Fitting a minibinder to a toothed whale lipocalin

A single tryptophan, set in a strand among hydrophobic side chains and lysine-rich loops, is the most distinctive residue of this site on neutrophil gelatinase-associated lipocalin (isoform X2, from Odontoceti). All structures and outcomes here are a model's predictions, and none was measured at the bench.

Target: MPLGLLWLGLSLLGALHTRAQDSTPSLIPAPPLFRVPLQPNFQPDQFQGKWYIVGLAGNAFKKEEQGQFKMYTTTYELKEDRSYNVTSTLLRDGRCVHWIRTFVPSSRPGQFTLGNIKGFPGVQSYTVQVATTNYNQFAMVYFKKVYKNQEYFKTTLYDQCIDDQ

Starting binder: MSKKKYEIEITDEDGKVIDPKDVDDKTYQLLKIKDPKGKPKYYPMAFRSNPEVSEDDDLSSGFLPFFDSASSSEFAEKIIKRVKEALEKQ

Computed backbone of the complex, before any changes:
């Protein structure tokens, strides 16, 4: 009787036993994408510009972000290859923080993935869906990512400052 | 341009309207937006998060403009107000 076969069987059972308990803390499950609206006939040229984030709700909320940040903007700049340079700026604890990434168009207009995902350690997938926008006043954008084997989502409300009449 | 009136409500994942004080941390909720002439649309939201989430490596998901909500219901009410203000500001 090969002793190695018994060893392999026991090791496999041990791995299965521990794996299920590590992956699911009390994280709210993300909705399937088919439940999320998609802006019809999305126009990437018109979506460009600076958006102020005036609402955000999702399971990726981090409570220590309750500090002194006041303004959160995200700017979309369309590149010649039709991806976006996306720059977020926020004031956190008295300092201005910038974050830059690329959104690459995916299967439907208004859907994107994260460009150069290997440059973001722990991020295994990243989906952006423009749920609704009128291009000059508001937008609602859905984000879903898998980070370190956990699925996170948020819906962000964007607003534009419309000062010129 | 005439003023716009929107109906904004929180629902469970099946679309049943719930009081913001009854939101919980077990399932996602939907923000139901009914524009004046259209059918309602439903946008997924959650009003609590996993406390173990570290978003410093990826800022796209960690920041809220709404600070220090005492409860999930207070947070949900702030989102309803913000969405209504953004949609109706004209």
């Amino acid at each position: 009787m090969p002793l190695g076969l018994l060893w392999l069987g026991l090791s496999l059972l041990g791995a299965l036993h521990t794996r299920a308990q590590d992956s699911t803390p009390s994280l709210i499950p993300a909705p399937p994408l088919f439940r999320v609206p998609l802006q019809p006939n999305f126009q990437p040229d018109q979506f460009q510009g600076k958006w102020y984030i005036v609402g955000l709700a999702g399971n990726a909320f981090k409570k220590e972000e309750q500090g002194q940040f006041k303004m959160y903007t995200t700017t979309y700049e369309l590149k010649e290859d039709r991806s976006y340079n996306v720059t977020s700026t926020l004031l956190r604890d008295g300092r201005c923080v910038h974050w830059i990434r690329t959104f690459v168009p995916s299967s439907r207009p208004g859907q994107f993935t994260l460009g150069n995902i290997k440059g973001f350690p722990g991020v295994q997938s990243y989906t952006v869906q423009v749920a609704t926008t009128n291009y000059n006043q508001f937008a609602m954008v859905y984000f879903k990512k898998v980070y370190k084997n956990q699925e996170y989502f948020k819906t962000t409300l964007y607003d534009q400052c419309i000062d010129d009449q | 341009m005439s003023k716009k009136k929107y109906e904004i409500e929180i629902t469970d994942e099946d679309g049943k309207v719930i009081d913001p004080k009854d939101v919980d941390d077990k399932t996602y909720q939907l923000l139901k937006i009914k524009d004046p002439k259209g059918k309602p649309k439903y946008y997924p939201m959650a009003f609590r998060s996993n406390p173990e989430v570290s978003e410093d490596d990826d800022l796209s998901s960690g920041f809220l403009p709404f600070f220090d909500s005492a409860s999930s219901s207070e947070f949900a009410e702030k989102i309803i107000k913000r969405v209504k203000e953004a949609l109706e500001k004209q």

Mutations always refer to the 90-residue binder. At the start, its third strand, Y43 to M45, lay against the target, followed by a long loop and a helix that reached target A57, F138 and L157. This design was the first lead.

Round 1 tried S60D+P65L. S60 had grazed that tryptophan, target W99, and P65 had grazed target L56 and F69. The variant was level with the current lead by the score and was not kept. D60 only brushed target K145 and K154, while L65 packed against target L56, F69 and Y72. Binder F67 lost its hold on target F69, so the leucine may simply have traded one contact for another.

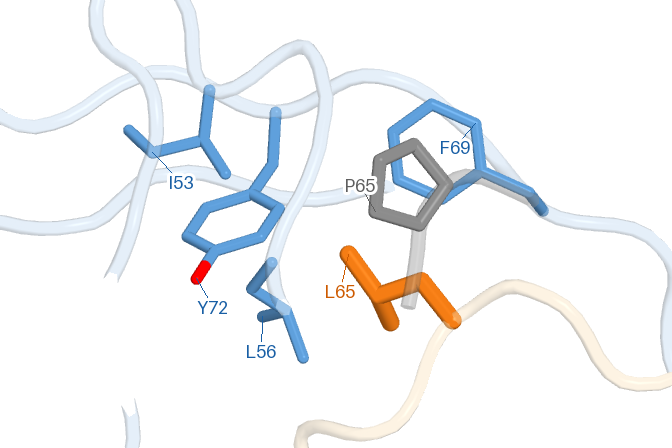
P65L near target L56, F69 and Y72, with the old side chain gray, the new one orange and target residues blue. The close-ups each come from a single predicted structure, whose polar contacts are dashed; the text counts only contacts that most of the models share.

In round 2, S2E+L64I changed a serine with no lasting contact and a leucine that skimmed target L56. The score was essentially unchanged. E2 found no partner, and I64 settled against target Y72 while binder F67 again left target F69, apparently another even exchange.

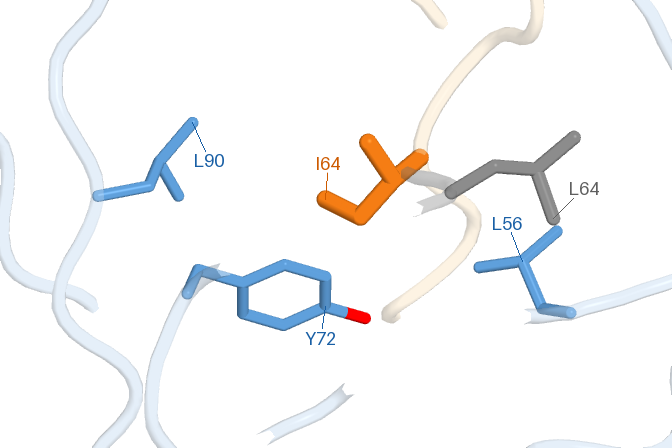
L64I with target L56, Y72 and L90.

Round 3 brought S60I+G62N, at the serine beside target W99 and a glycine without a steady partner. This too scored on a par with the current lead. I60 packed against target F120 and N62 made a backbone hydrogen bond to target K154, but the added contacts earned nothing.

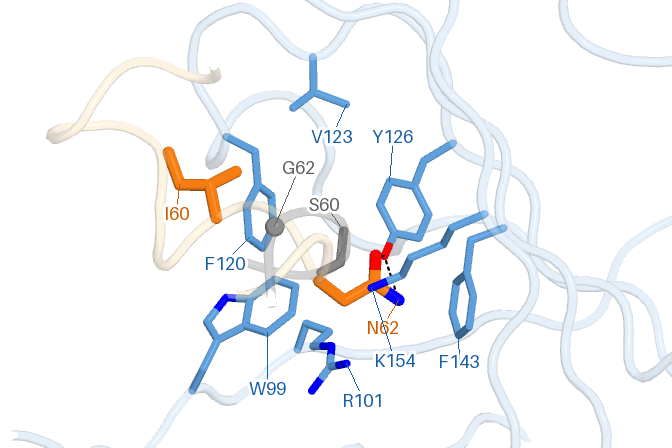
S60I+G62N near target W99, F120 and K154.

Round 4 combined Y28K+A46V+I80L. Y28 had rested on target A30, P31 and F153 and hydrogen-bonded to target R35. A46 had paired backbones with target G58 and touched target N59 and F153, while I80 had no regular contact. The variant was far inferior by the score, and the model could not place it reliably. Lysine gives up a ring suited to stacking on proline, and a branched valine could crowd the backbone pairing, though neither was tested alone.

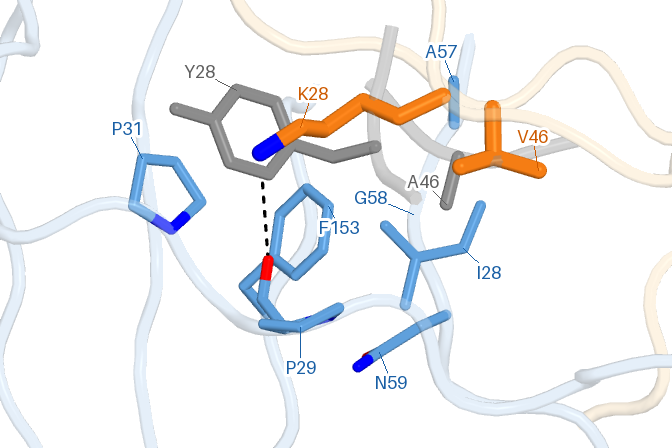
A46V+Y28K with target P31, G58, N59 and F153.

L30F+V83L, in round 5, enlarged two residues that lightly touched target R35 and L157, respectively. By the score it was inferior. Both now packed against those partners, but binder Y28 lost target R35 and F153, and binder S61 lost its hydrogen bond to target K145. The extra bulk may have displaced more useful contacts.

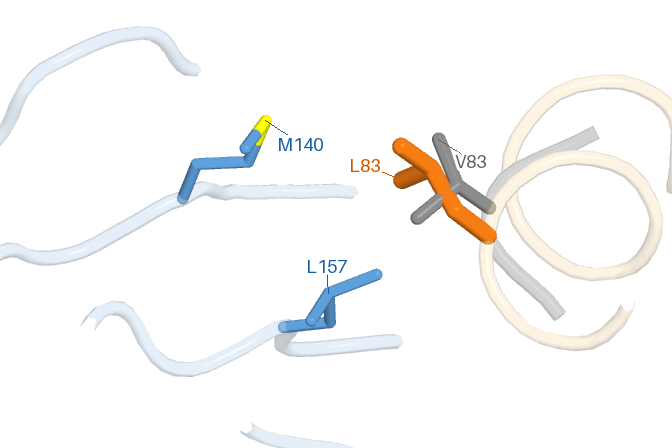
V83L beside target M140 and L157.

Round 6 was Y28V+A46R+F75Y, replacing the tyrosine on target P31, the alanine paired with target G58 and a helix phenylalanine on target A57. It proved far inferior by the score, with no dependable binding pose. As in round 4, the ring at 28 was gone and position 46 had grown, which suggests that at least one of those changes is poorly tolerated.

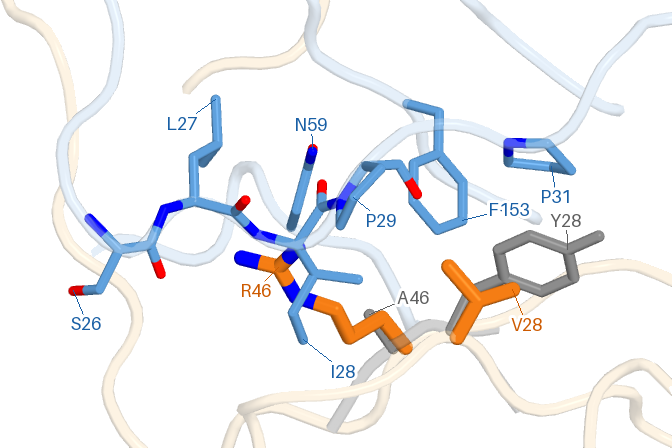
Y28V+A46R near target I28, P31, N59 and F153.

Round 7 made V53A+E55N, where V53 had packed on target Y152 and E55 on target K62. The score barely moved. A53 kept only glancing contacts and N55 had no steady one, so the original pair probably contributed little.

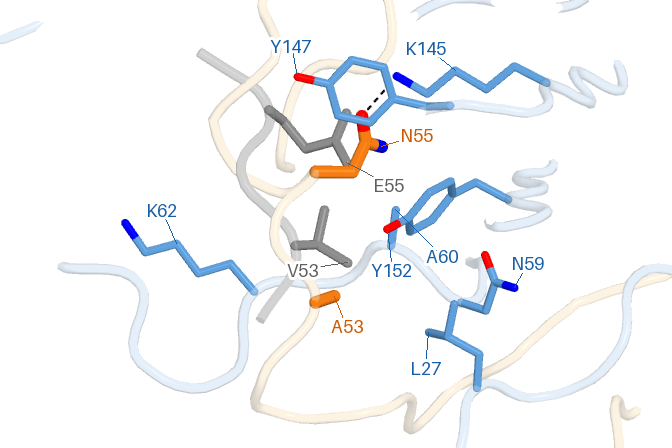
V53A+E55N with target L27, K62 and Y152.

Round 8 tested D14Y+Y43E+F47I. D14 had no consistent partner, Y43 lay against target P37, A131, T132 and M140, and F47 against target A57. The result was far inferior by the score, and no trustworthy pose emerged. A carboxylate on the largely nonpolar patch that held Y43 is the likeliest cause, although the other mutations may have contributed.

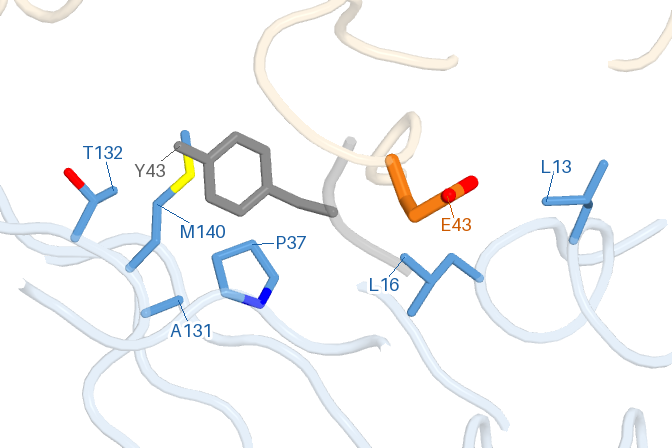
Y43E with target P37, A131, T132 and M140.

In round 9, V53A+L59V+F67D altered the contact with target Y152, a leucine grazing target R92 and W99, and the ring on target F69. It came out even with the current lead. The pose shifted, with A53 making a backbone hydrogen bond to target K62, V59 meeting target K145 and D67 left free. The loop seemed able to settle in several comparable ways.

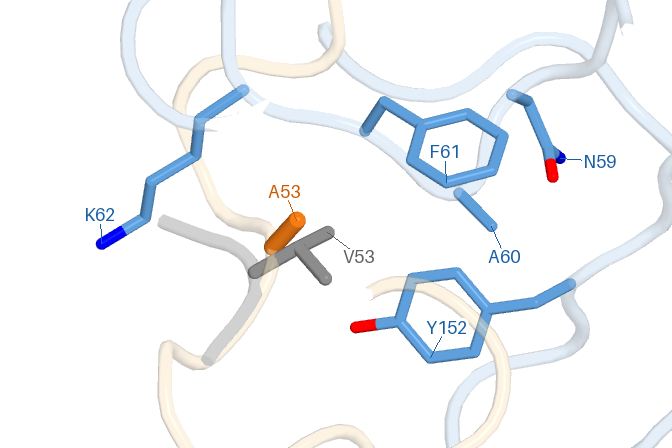
V53A near target F61, K62 and Y152.

Round 10 paired F67S+V83A, removing the ring on target F69 and trimming the valine that skimmed target L157. The variant was superior by the score and became the current lead. S67 merely brushed target Q68, and A83 still skimmed target L157, so the contacts do not explain the gain. Less bulk at 83 might let the helix sit more easily, which would fit round 5, but the mutation was not isolated.

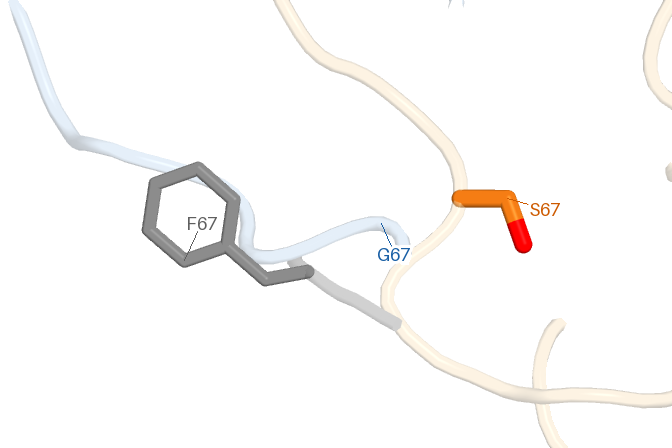
F67S beside target G67.

Round 11 added R48P+E52V+A86V. R48 had touched target I28 and hydrogen-bonded to the backbone of target S26, E52 had leaned on target K63, and A86 on target F138 and D159. Superior by the score, this design took over as the current lead. P48 packed against target I28, N59 and F61. V52 covered target L27 and A60 and paired backbones with target F61, which binder P51 now touched too. V86 added target L157 and a backbone hydrogen bond to target Q137. Compact nonpolar side chains plausibly suit these hydrophobic patches, and proline may steady the loop, but the credit belongs to the three together.

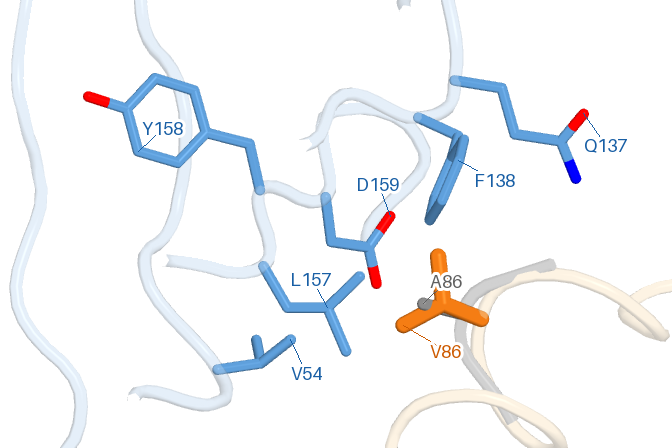
A86V among target Q137, F138, L157 and D159.

Round 12 tried L64N+P65V+F66Y, at residues that now rested on target Y72, L56 and E64, respectively. The score could not separate it from the current lead. N64 made only faint contacts, V65 spread along the target's L56 to F61 stretch with new backbone hydrogen bonds, and Y66 added target K62. Binder L59 left target W99 and binder F75 left target F61, perhaps cancelling those gains.

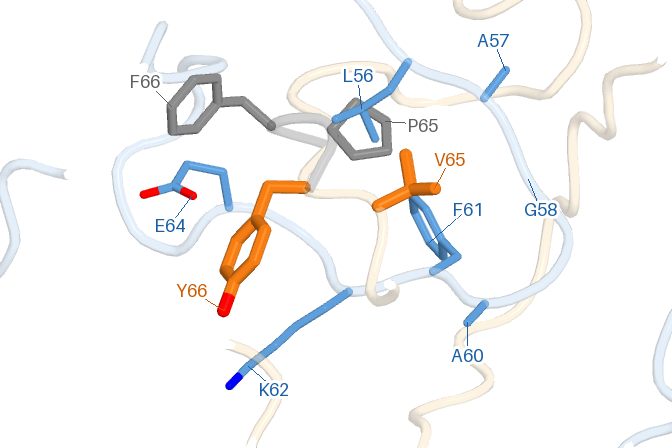
P65V+F66Y along target L56, A60, F61, K62 and E64.

With F47I+F66V+R82K, round 13 replaced the rings on target A57 and E64 and an arginine hydrogen-bonded to the backbone of target V54. This was inferior by the score. I47 hardly reached the target, V66 had no stable contact, and K82 packed on target V54 without the hydrogen bond. Any of these losses could be responsible.

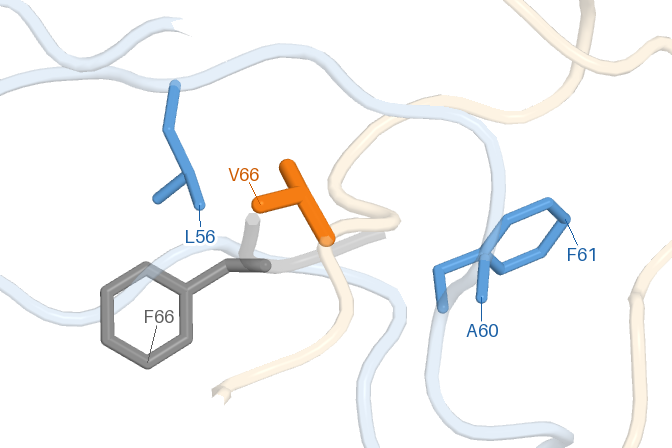
F66V near target L56, A60 and F61.

Round 14 used R82K+L87A, changing that arginine and the leucine on target F138. The score rated it inferior to the current lead. K82 only grazed target V54 and L157, and A87 fell out of contact. Lysine may lack the reach and hydrogen-bonding geometry of arginine here, consistent with round 13, while alanine was probably too short for target F138.

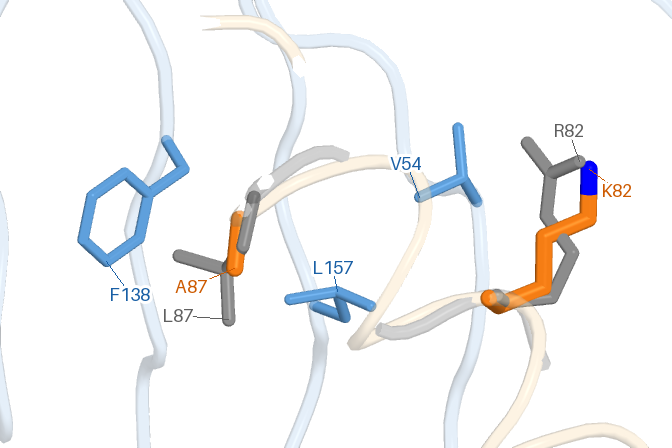
R82K+L87A with target V54, F138 and L157.

In round 15, P65V+F66Y revisited the contacts with target L56 and E64. The variant held level by the score. V65 moved to target F61 and Y66 to target F69, unlike their placement in round 12, again suggesting an adaptable stretch of loop.

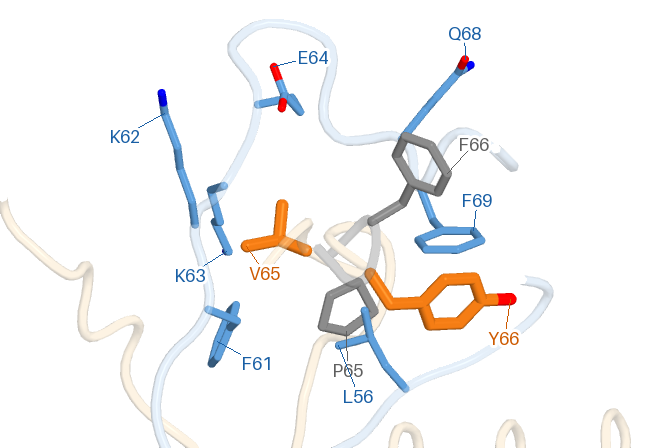
P65V+F66Y near target L56, F61, E64 and F69.

Round 16 made E13K+L64N+F66Y. E13 had formed a backbone hydrogen bond with target R35, L64 had packed on target Y72, and F66 on target E64. By the score it was about equal to the current lead. N64 met target F61, while K13 and Y66 made only slight contacts, so none of the three original contacts appeared essential.

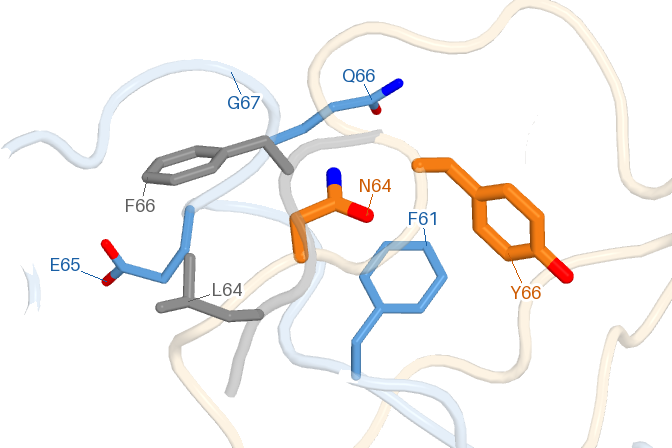
F66Y+L64N near target F61, E65 and Q66.

The best design was therefore that of round 11, carrying R48P+E52V+F67S+V83A+A86V. It was far superior to the start by the score, with a confidently predicted interface.

Final binder: MSKKKYEIEITDEDGKVIDPKDVDDKTYQLLKIKDPKGKPKYYPMAFPSNPVVSEDDDLSSGFLPFSDSASSSEFAEKIIKRAKEVLEKQ

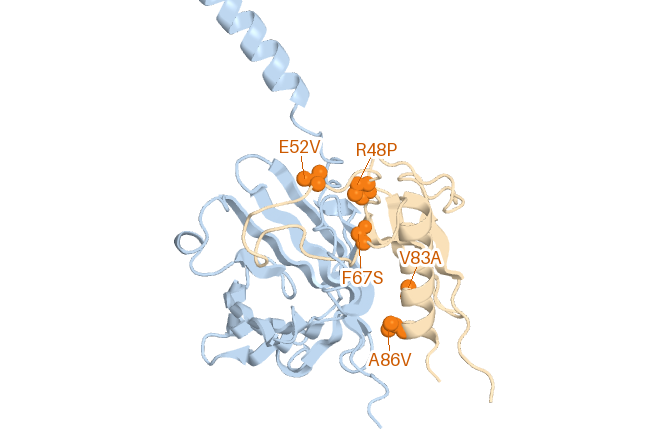
The final complex, with the target pale blue, the binder pale orange and the side chains changed from the start as orange spheres.

For this target, the predictions favor keeping an aromatic ring at binder 43 on target P37 and M140, another at 28 on target P31, and a small residue at 46 where the backbone pairs with target G58. They favor compact nonpolar residues at binder 48 and 52 around target L27, I28 and F61. On the helix, they favor alanine at 83, valine at 86 and leucine at 87 toward target L157 and F138, with arginine at 82 for the backbone of target V54.

These preferences all come from grouped mutations. With that caveat, the changes to avoid are charge at binder 43, loss of the rings at 28 or 47, extra bulk at 30, 46 or 83, and lysine at 82. The binder's loop from 53 to 66 accepted many substitutions, but extra contacts there brought no predicted benefit.